Designing a minibinder against a MarR family regulator

The target is a MarR family DNA-binding transcriptional regulator from Micrococcales, and the sequence used may be just one domain of it. The binder is a 64-residue miniprotein.

Target sequence: MGQEVLDEVTGYLLKRVHAALRAEMEAVLRPLGLTVAQYACLEVLDRADAVTSAQLAREAFISRQSMTVLLSGMESRGWVEVVRGKGRARPYRITATGRAALDPGRAAVTDVEGRMVGALDSGQRRDLHELLGQCLHGLTVSGS

Starting binder: SNLDAKQFDELLDALIENGVDFDDDAQILKGTYKYVKKNMPGATDEQVKEAFKEFLKQYKEALQ

Computed backbone of the complex, before any changes:
Amino acid sequence: MGQEVLDEVTGYLLKRVHAALRAEMEAVLRPLGLTVAQYACLEVLDRADAVTSAQLAREAFISRQSMTVLLSGMESRGWVEVVRGKGRARPYRITATGRAALDPGRAAVTDVEGRMVGALDSGQRRDLHELLGQCLHGLTVSGS
Amino acid sequence: SNLDAKQFDELLDALIENGVDFDDDAQILKGTYKYVKKNMPGATDEQVKEAFKEFLKQYKEALQ
Repeated sequence: MGQEVLDEVTGYLLKRVHAALRAEMEAVLRPLGLTVAQYACLEVLDRADAVTSAQLAREAFISRQSMTVLLSGMESRGWVEVVRGKGRARPYRITATGRAALDPGRAAVTDVEGRMVGALDSGQRRDLHELLGQCLHGLTVSGS
Repeated sequence: SNLDAKQFDELLDALIENGVDFDDDAQILKGTYKYVKKNMPGATDEQVKEAFKEFLKQYKEALQ
């Protein structure tokens, strides 16, 4: 199948857009000392009260095993901490140090998003978001 | 060592992005090879294997 035919397949184009987005996110986050997974985890924790590793794994589409390893590294850097005294649950929260790492990352990622959708008007941006959601639903995603 | 904290984080991130099954050593080794060759194109197979062993060690320690 030639490149021209593949360019007309929606799934292939989505793969290419994802790869480009990922590359841009890596490029803007690396000088800030963040990986994409670390950024995603800190964003979830900043927008929620206290979040367990299982919930974080579902939110980030990462295995529970990998989320445990990711959280261990972020905890050692002082970015996240376990909330003590919550009985059997050991939820995590972002620390002030974690927020200081997150804030410039958020600004950089917001810029990448803006560049990705920069040729789209507000109606098109809304439509794109909705259509991608419908595509995701059609593929039966769990763990969100 | 072969993997400092930044390199461990970057390799972990790449393996996660590629959907590696972390119970499958062959997939981890393949992803480690790609990472090491991208960052050190002249790396030998032995250097890749050492990075792989160090990654597994740190990964398993973090699961503890």

The site is mostly helical. One part carries the target's His18, Arg22, Glu26, Arg30, Thr35 through Gln38, and Arg77, and meets acidic residues on binder helix 1. The other runs from the target's Ile62 to Gly73 and meets nonpolar side chains on binder helices 1 and 3.

Every structure and binding effect here, however plausible, is computed rather than measured. Each variant is compared with the parent, the best design so far.

1. What does Glu17→Asp do to the interaction? The binder's Glu17, on helix 1, hydrogen bonds to the target's His18 and forms a salt bridge with its Arg22. Prediction: nothing notable; the interaction holds. The shorter Asp loses His18 but keeps the salt bridge, which seems enough here. The parent stays.

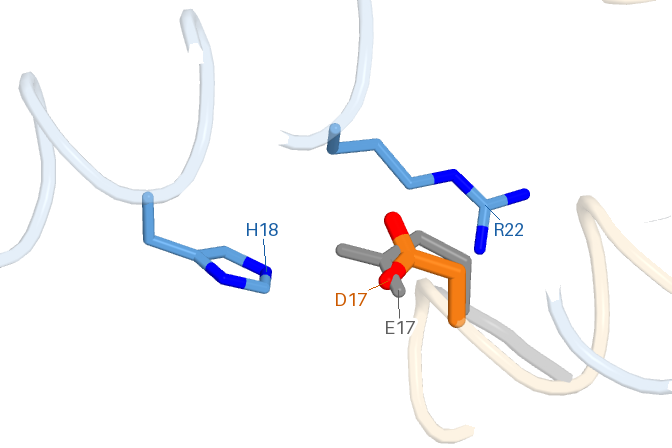
Glu17→Asp beside the target's His18 and Arg22, with the old side chain gray, the new one orange and target residues blue. Here and below, any dashes link polar atoms that lie close in one sampled model; a bond that most other predictions lack is treated as absent in the text.

2. Is the binder predicted to bind better with Asp13→Ile? Asp13, on helix 1, pairs with the target's Arg22, rests against Thr35 and Val36, and hydrogen bonds to the backbone of Ala37, close to the like-charged Glu26. Prediction: no, far worse. No reliable complex emerges, probably because Ile offers neither a charge for the arginine nor an acceptor for the backbone.

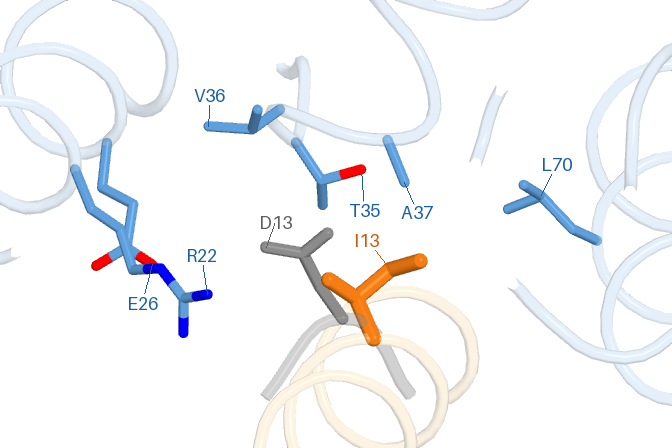
Asp13→Ile among the target's Arg22, Glu26, Thr35, Val36 and Ala37.

3. Would a Glu10→Lys + Leu12→His + Leu63→Met variant lose grip? Glu10 forms a salt bridge with the target's Arg30, Leu12 touches its Leu70, and Leu63, on helix 3, lies against its Gln65, Thr68 and Val69. Prediction: yes, its grip would loosen sharply. The model cannot place it with confidence. Charge reversal beside Arg30 and a polar ring at a greasy contact are both suspects.

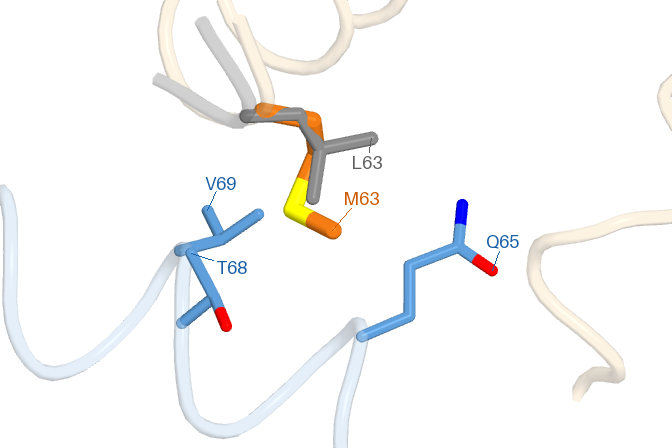
Leu63→Met, overlaid on the parent's pose, with the target's Gln65, Thr68 and Val69.

4. Does Lys6→Val + Ile16→Gln + Ala62→Glu weaken or strengthen computed binding? Lys6 has no steady partner, Ile16 sits against the target's Ile62 and Ser66, and Ala62 touches its Val69. Prediction: it weakens binding greatly. The docking becomes uncertain. Making two nonpolar contacts polar is a plausible cause, though the substitutions cannot be judged separately.

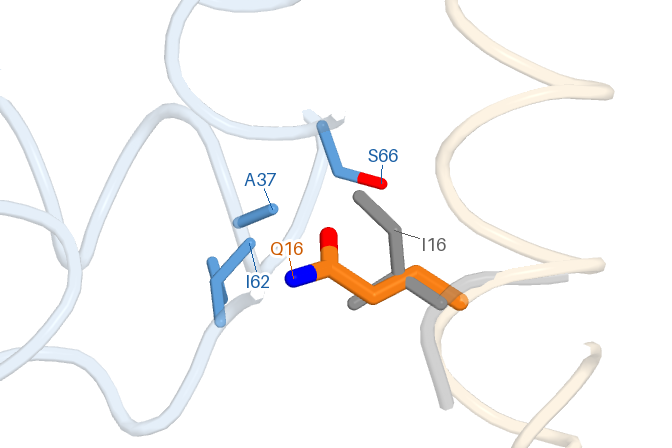
Ile16→Gln, overlaid on the parent's pose, near the target's Ala37, Ile62 and Ser66.

5. What does Ala62→Phe do to the interaction? The binder's Ala62, on helix 3, reaches only the target's Val69. Prediction: it tightens the interaction. Phe covers the target's Val69, Ser72 and Gly73, and a backbone hydrogen bond forms with Ser72. Glycine has no side chain, so it likely leaves room that a large nonpolar group can fill. This variant becomes the parent.

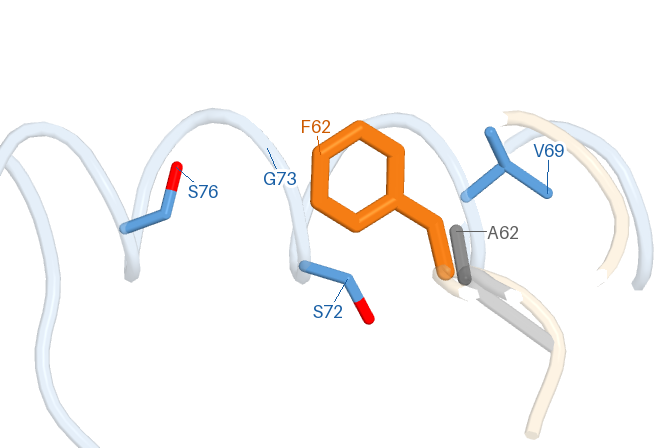
Ala62→Phe beside the target's Val69, Ser72, Gly73 and Ser76.

6. Is the binder expected to bind better with Asp13→Ala? In this parent, Asp13 pairs with the target's Arg22 and hydrogen bonds to the backbone at both Val36 and Ala37. Prediction: no, much worse. No convincing pose is found. Since even a small replacement fares badly, the missing carboxylate explains the Ile result better than crowding does.

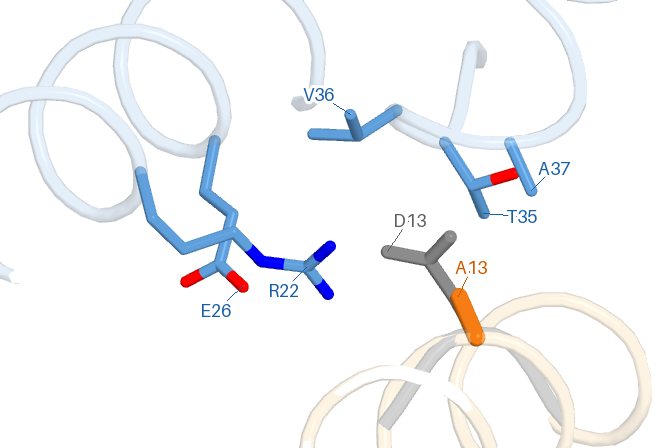
Asp13→Ala, overlaid on the parent's pose, with the target's Arg22, Glu26 and Thr35 through Ala37.

7. Would a Phe8→Asn + Glu17→Gln + Leu63→Val variant lose grip? Phe8 grazes the target's Val69, Glu17 engages its His18 and Arg22, and Leu63 lies on its Gln65, Thr68 and Val69. Prediction: yes, its grip would loosen. Asn8 finds no lasting partner, Gln17 keeps only an uncharged hold on Arg22, and Val63 just brushes Thr68 and Ser72. The binder's Phe62 also slips off Val69. Gains elsewhere apparently cannot offset the thinner packing and lost salt bridge.

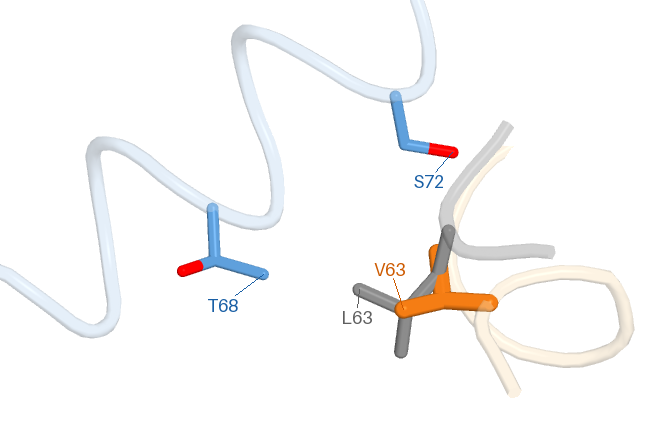
Leu63→Val near the target's Thr68 and Ser72, with the parent overlaid on the variant's pose.

8. Does Leu12→Ile + Glu17→Asn + Tyr59→Gly weaken or strengthen modelled binding? Leu12 touches the target's Val69 and Leu70, Glu17 holds its His18 and Arg22, and Tyr59 hydrogen bonds to its Gln65 while covering Val69. Prediction: it weakens binding severely. No trustworthy arrangement appears. Gly removes a packing side chain and may destabilize helix 3, while Asn gives up a charge; either could contribute.

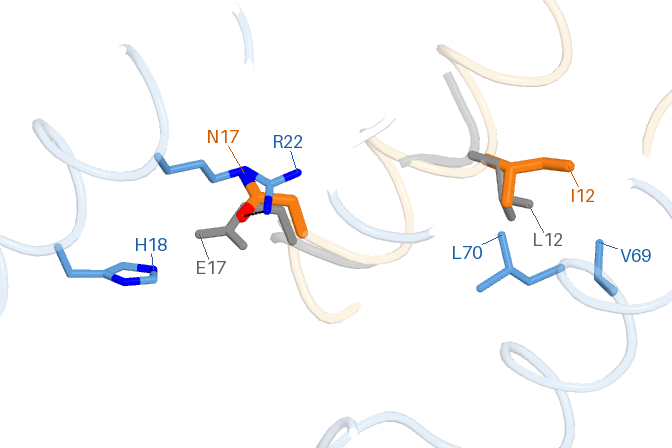
Glu17→Asn and Leu12→Ile with the target's His18, Arg22, Val69 and Leu70.

9. What does Asp13→Leu + Asp23→Asn + Phe62→Ile do to the interaction? Asp13 links the target's Arg22 and nearby backbone, Asp23 in a binder loop skims the target's Gln65, and Phe62 spans its Val69, Ser72 and Gly73. Prediction: it loosens the interaction drastically. The binder has no dependable placement. Judging by earlier variants, losing Asp13 could be enough, so little is learned about the other two.

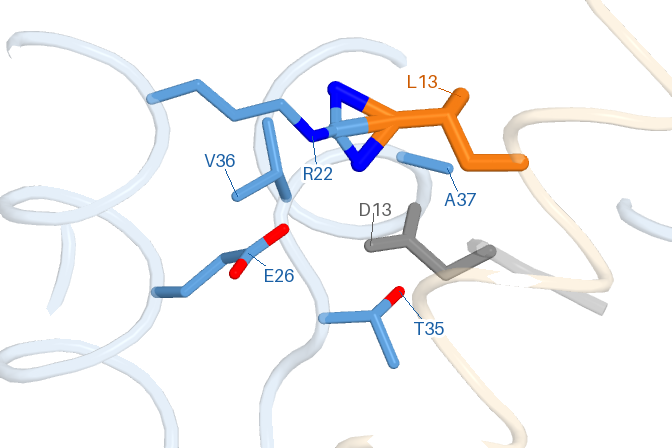
Asp13→Leu facing the target's Arg22, Glu26 and Thr35 through Ala37.

10. Is the binder predicted to bind better with Glu10→Asp? Glu10, on helix 1, makes a salt bridge to the target's Arg30. Prediction: no, far worse. Asp merely grazes the target's Thr35, and the binder's Asn39 also loses its hydrogen bond to Arg30. The charge is unchanged, but a side chain one carbon shorter evidently cannot reach.

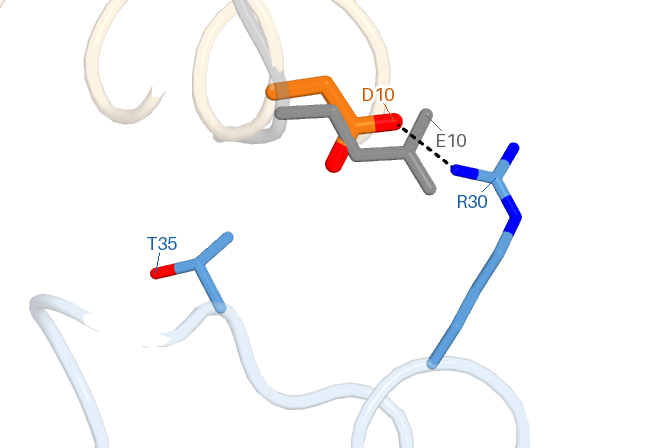
Glu10→Asp with the target's Arg30 and Thr35.

11. Would an Asp13→Arg variant lose grip? Asp13 sits between the target's Arg22, its Val36 and Ala37 backbone, and its acidic Glu26. Prediction: yes, its grip would loosen greatly. The complex cannot be modelled reliably. Any attraction to Glu26 presumably fails to repay losing the carboxylate and placing a positive charge beside Arg22.

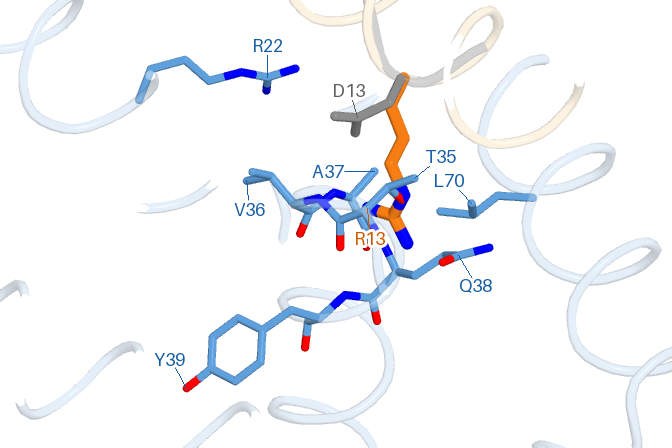
Asp13→Arg, overlaid on the parent's pose, near the target's Arg22 and Thr35 through Tyr39.

12. Does Glu17→Asp weaken or strengthen computed binding now that the parent carries Phe62? Glu17 still contacts the target's His18 and Arg22. Prediction: it weakens binding greatly, leaving no well-defined pose. The same substitution was neutral in the starting design, and the contacts do not explain the difference. Tolerance in one background may not transfer to another.

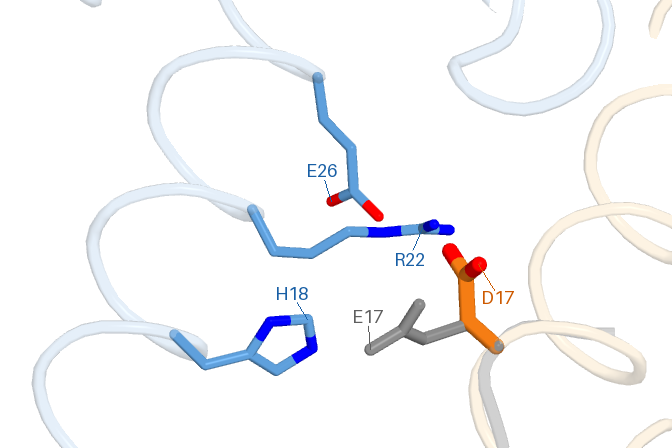
Glu17→Asp, overlaid on the parent's pose, with the target's His18, Arg22 and Glu26.

13. What does Glu17→Leu do to the interaction? Besides its polar bonds to the target's His18 and Arg22, Glu17 lies against that arginine's side chain. Prediction: it loosens the interaction. Leu nestles against the target's Arg22 and Val36 but makes neither polar bond, and the binder's Asp13 loses its own salt bridge to Arg22. Packing seems only a partial replacement for those charge pairs.

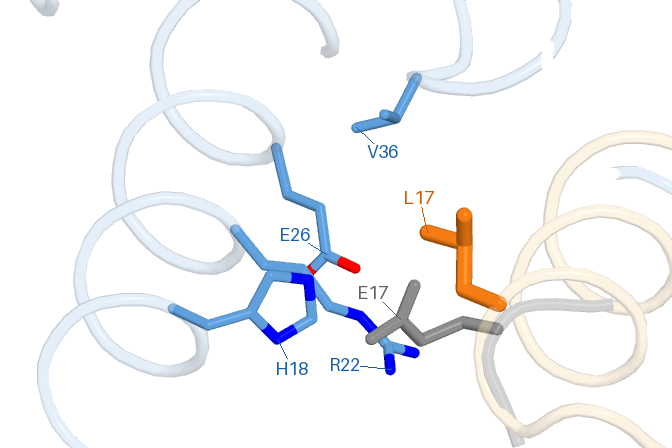
Glu17→Leu among the target's His18, Arg22, Glu26 and Val36.

14. Is the binder expected to bind better with Lys6→Arg + Tyr59→Met + Phe62→Met? Lys6 lies near the target's like-charged Arg30, Tyr59 contacts its Gln65 and Val69, and Phe62 covers its Val69, Ser72 and Gly73. Prediction: yes, better. Arg6 hydrogen bonds to the backbone of Arg30, Met59 keeps Val69 but releases Gln65, and Met62 preserves the contacts of Phe. The binder's Phe22 now meets Gln65, and its Ile16 reaches Leu70. Flexible methionines may let the surfaces settle together, but no single substitution can take the credit. All three are carried forward.

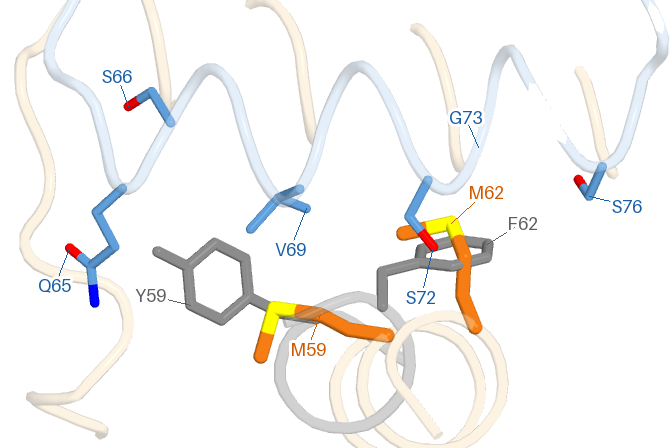
Phe62→Met and Tyr59→Met with the target's Gln65, Ser66, Val69, Ser72 and Gly73.

15. Would a Glu10→Arg + Asp13→Glu + Glu17→Ile variant lose grip? Glu10 pairs with the target's Arg30, while Asp13 and Glu17 share its Arg22. Prediction: yes, its grip would loosen. Glu13 keeps its salt bridge and backbone bonding. Arg10 hydrogen bonds to the target's backbone at Arg30 and Leu34 but brings like charges together, and Ile17 only leans on Arg22. The two lost salt bridges are the likeliest cost.

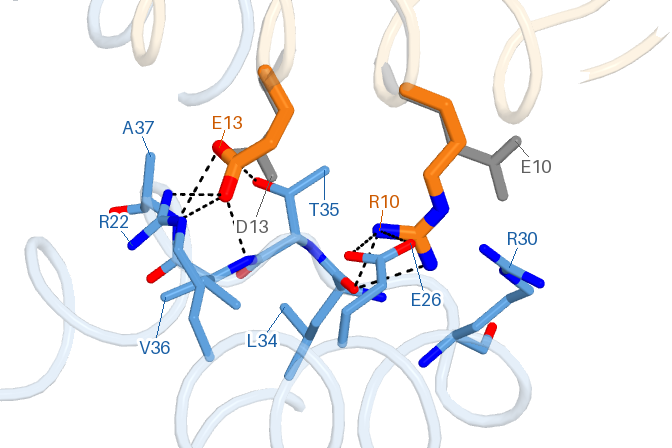
Asp13→Glu and Glu10→Arg near the target's Arg22, Glu26, Arg30 and Leu34 through Ala37.

16. Does Asp23→Asn weaken or strengthen modelled binding? In this parent, the loop residue Asp23 hydrogen bonds to the target's Gln65. Prediction: it weakens binding greatly. The binder docks differently, with Asn23 bonding to the target's Ser72 and Ser76. The acid may help hold the original pose, though one hydrogen bond hardly explains so large an effect.

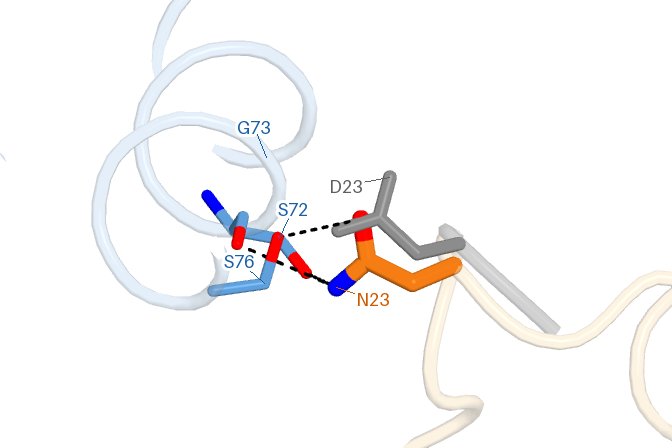
Asp23→Asn with the target's Ser72, Gly73 and Ser76, the parent overlaid on the variant's pose.

17. What does Asp9→Pro do to the interaction? Asp9, on helix 1, hydrogen bonds to the target's Gln38 and forms a salt bridge with its Arg77. Prediction: it loosens the interaction severely. No credible complex results. Pro can make neither bond and, lacking a backbone NH, may also distort the helix.

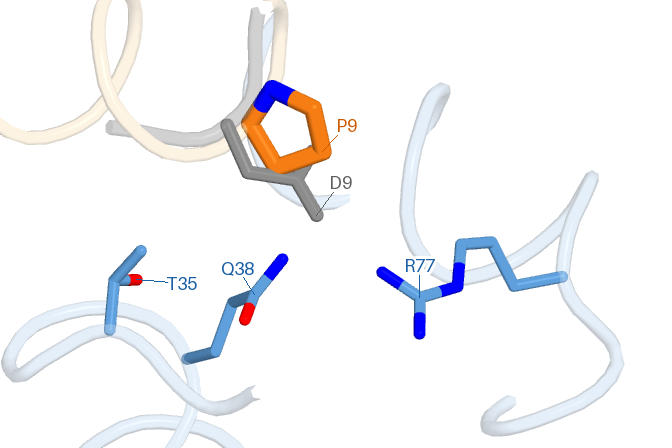
Asp9→Pro, overlaid on the parent's pose, near the target's Thr35, Gln38 and Arg77.

The best design is variant 14, which differs from the start by Lys6→Arg + Tyr59→Met + Ala62→Met. It is predicted to bind far better than the starting binder, with a confidently modelled interface.

Final binder: SNLDARQFDELLDALIENGVDFDDDAQILKGTYKYVKKNMPGATDEQVKEAFKEFLKQMKEMLQ

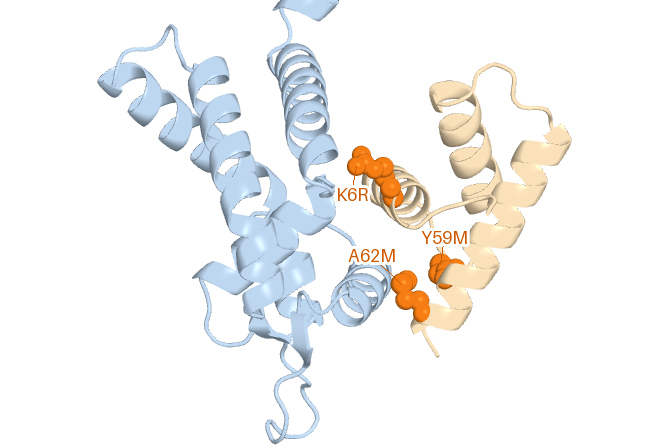
The final complex, with the target pale blue, the binder pale orange and side chains that differ from the start as orange spheres.

So what does this target want? The predictions favor a row of acids on binder helix 1: Asp9 for the target's Gln38 and Arg77, Glu10 for Arg30, Asp13 for Arg22 and the Ala37 backbone, and Glu17 for His18 and Arg22. Position 13 appears to need a carboxylate, while positions 10 and 17 are best served by the reach of Glu.

They also favor nonpolar cover for the target's Val69 and its neighbors, supplied by the binder's Leu12, Ile16, Phe22, Met59, Met62 and Leu63, with a large side chain at 62 extending over Ser72 and Gly73. Asp23 is worth keeping beside the target's Gln65, and Arg6 is part of the best combination.

The predictions argue against neutralizing or reversing the acids, shortening Glu10 or Glu17, and putting proline at position 9. Polar or smaller residues at the nonpolar contacts also look unfavorable, though that evidence comes only from combined substitutions.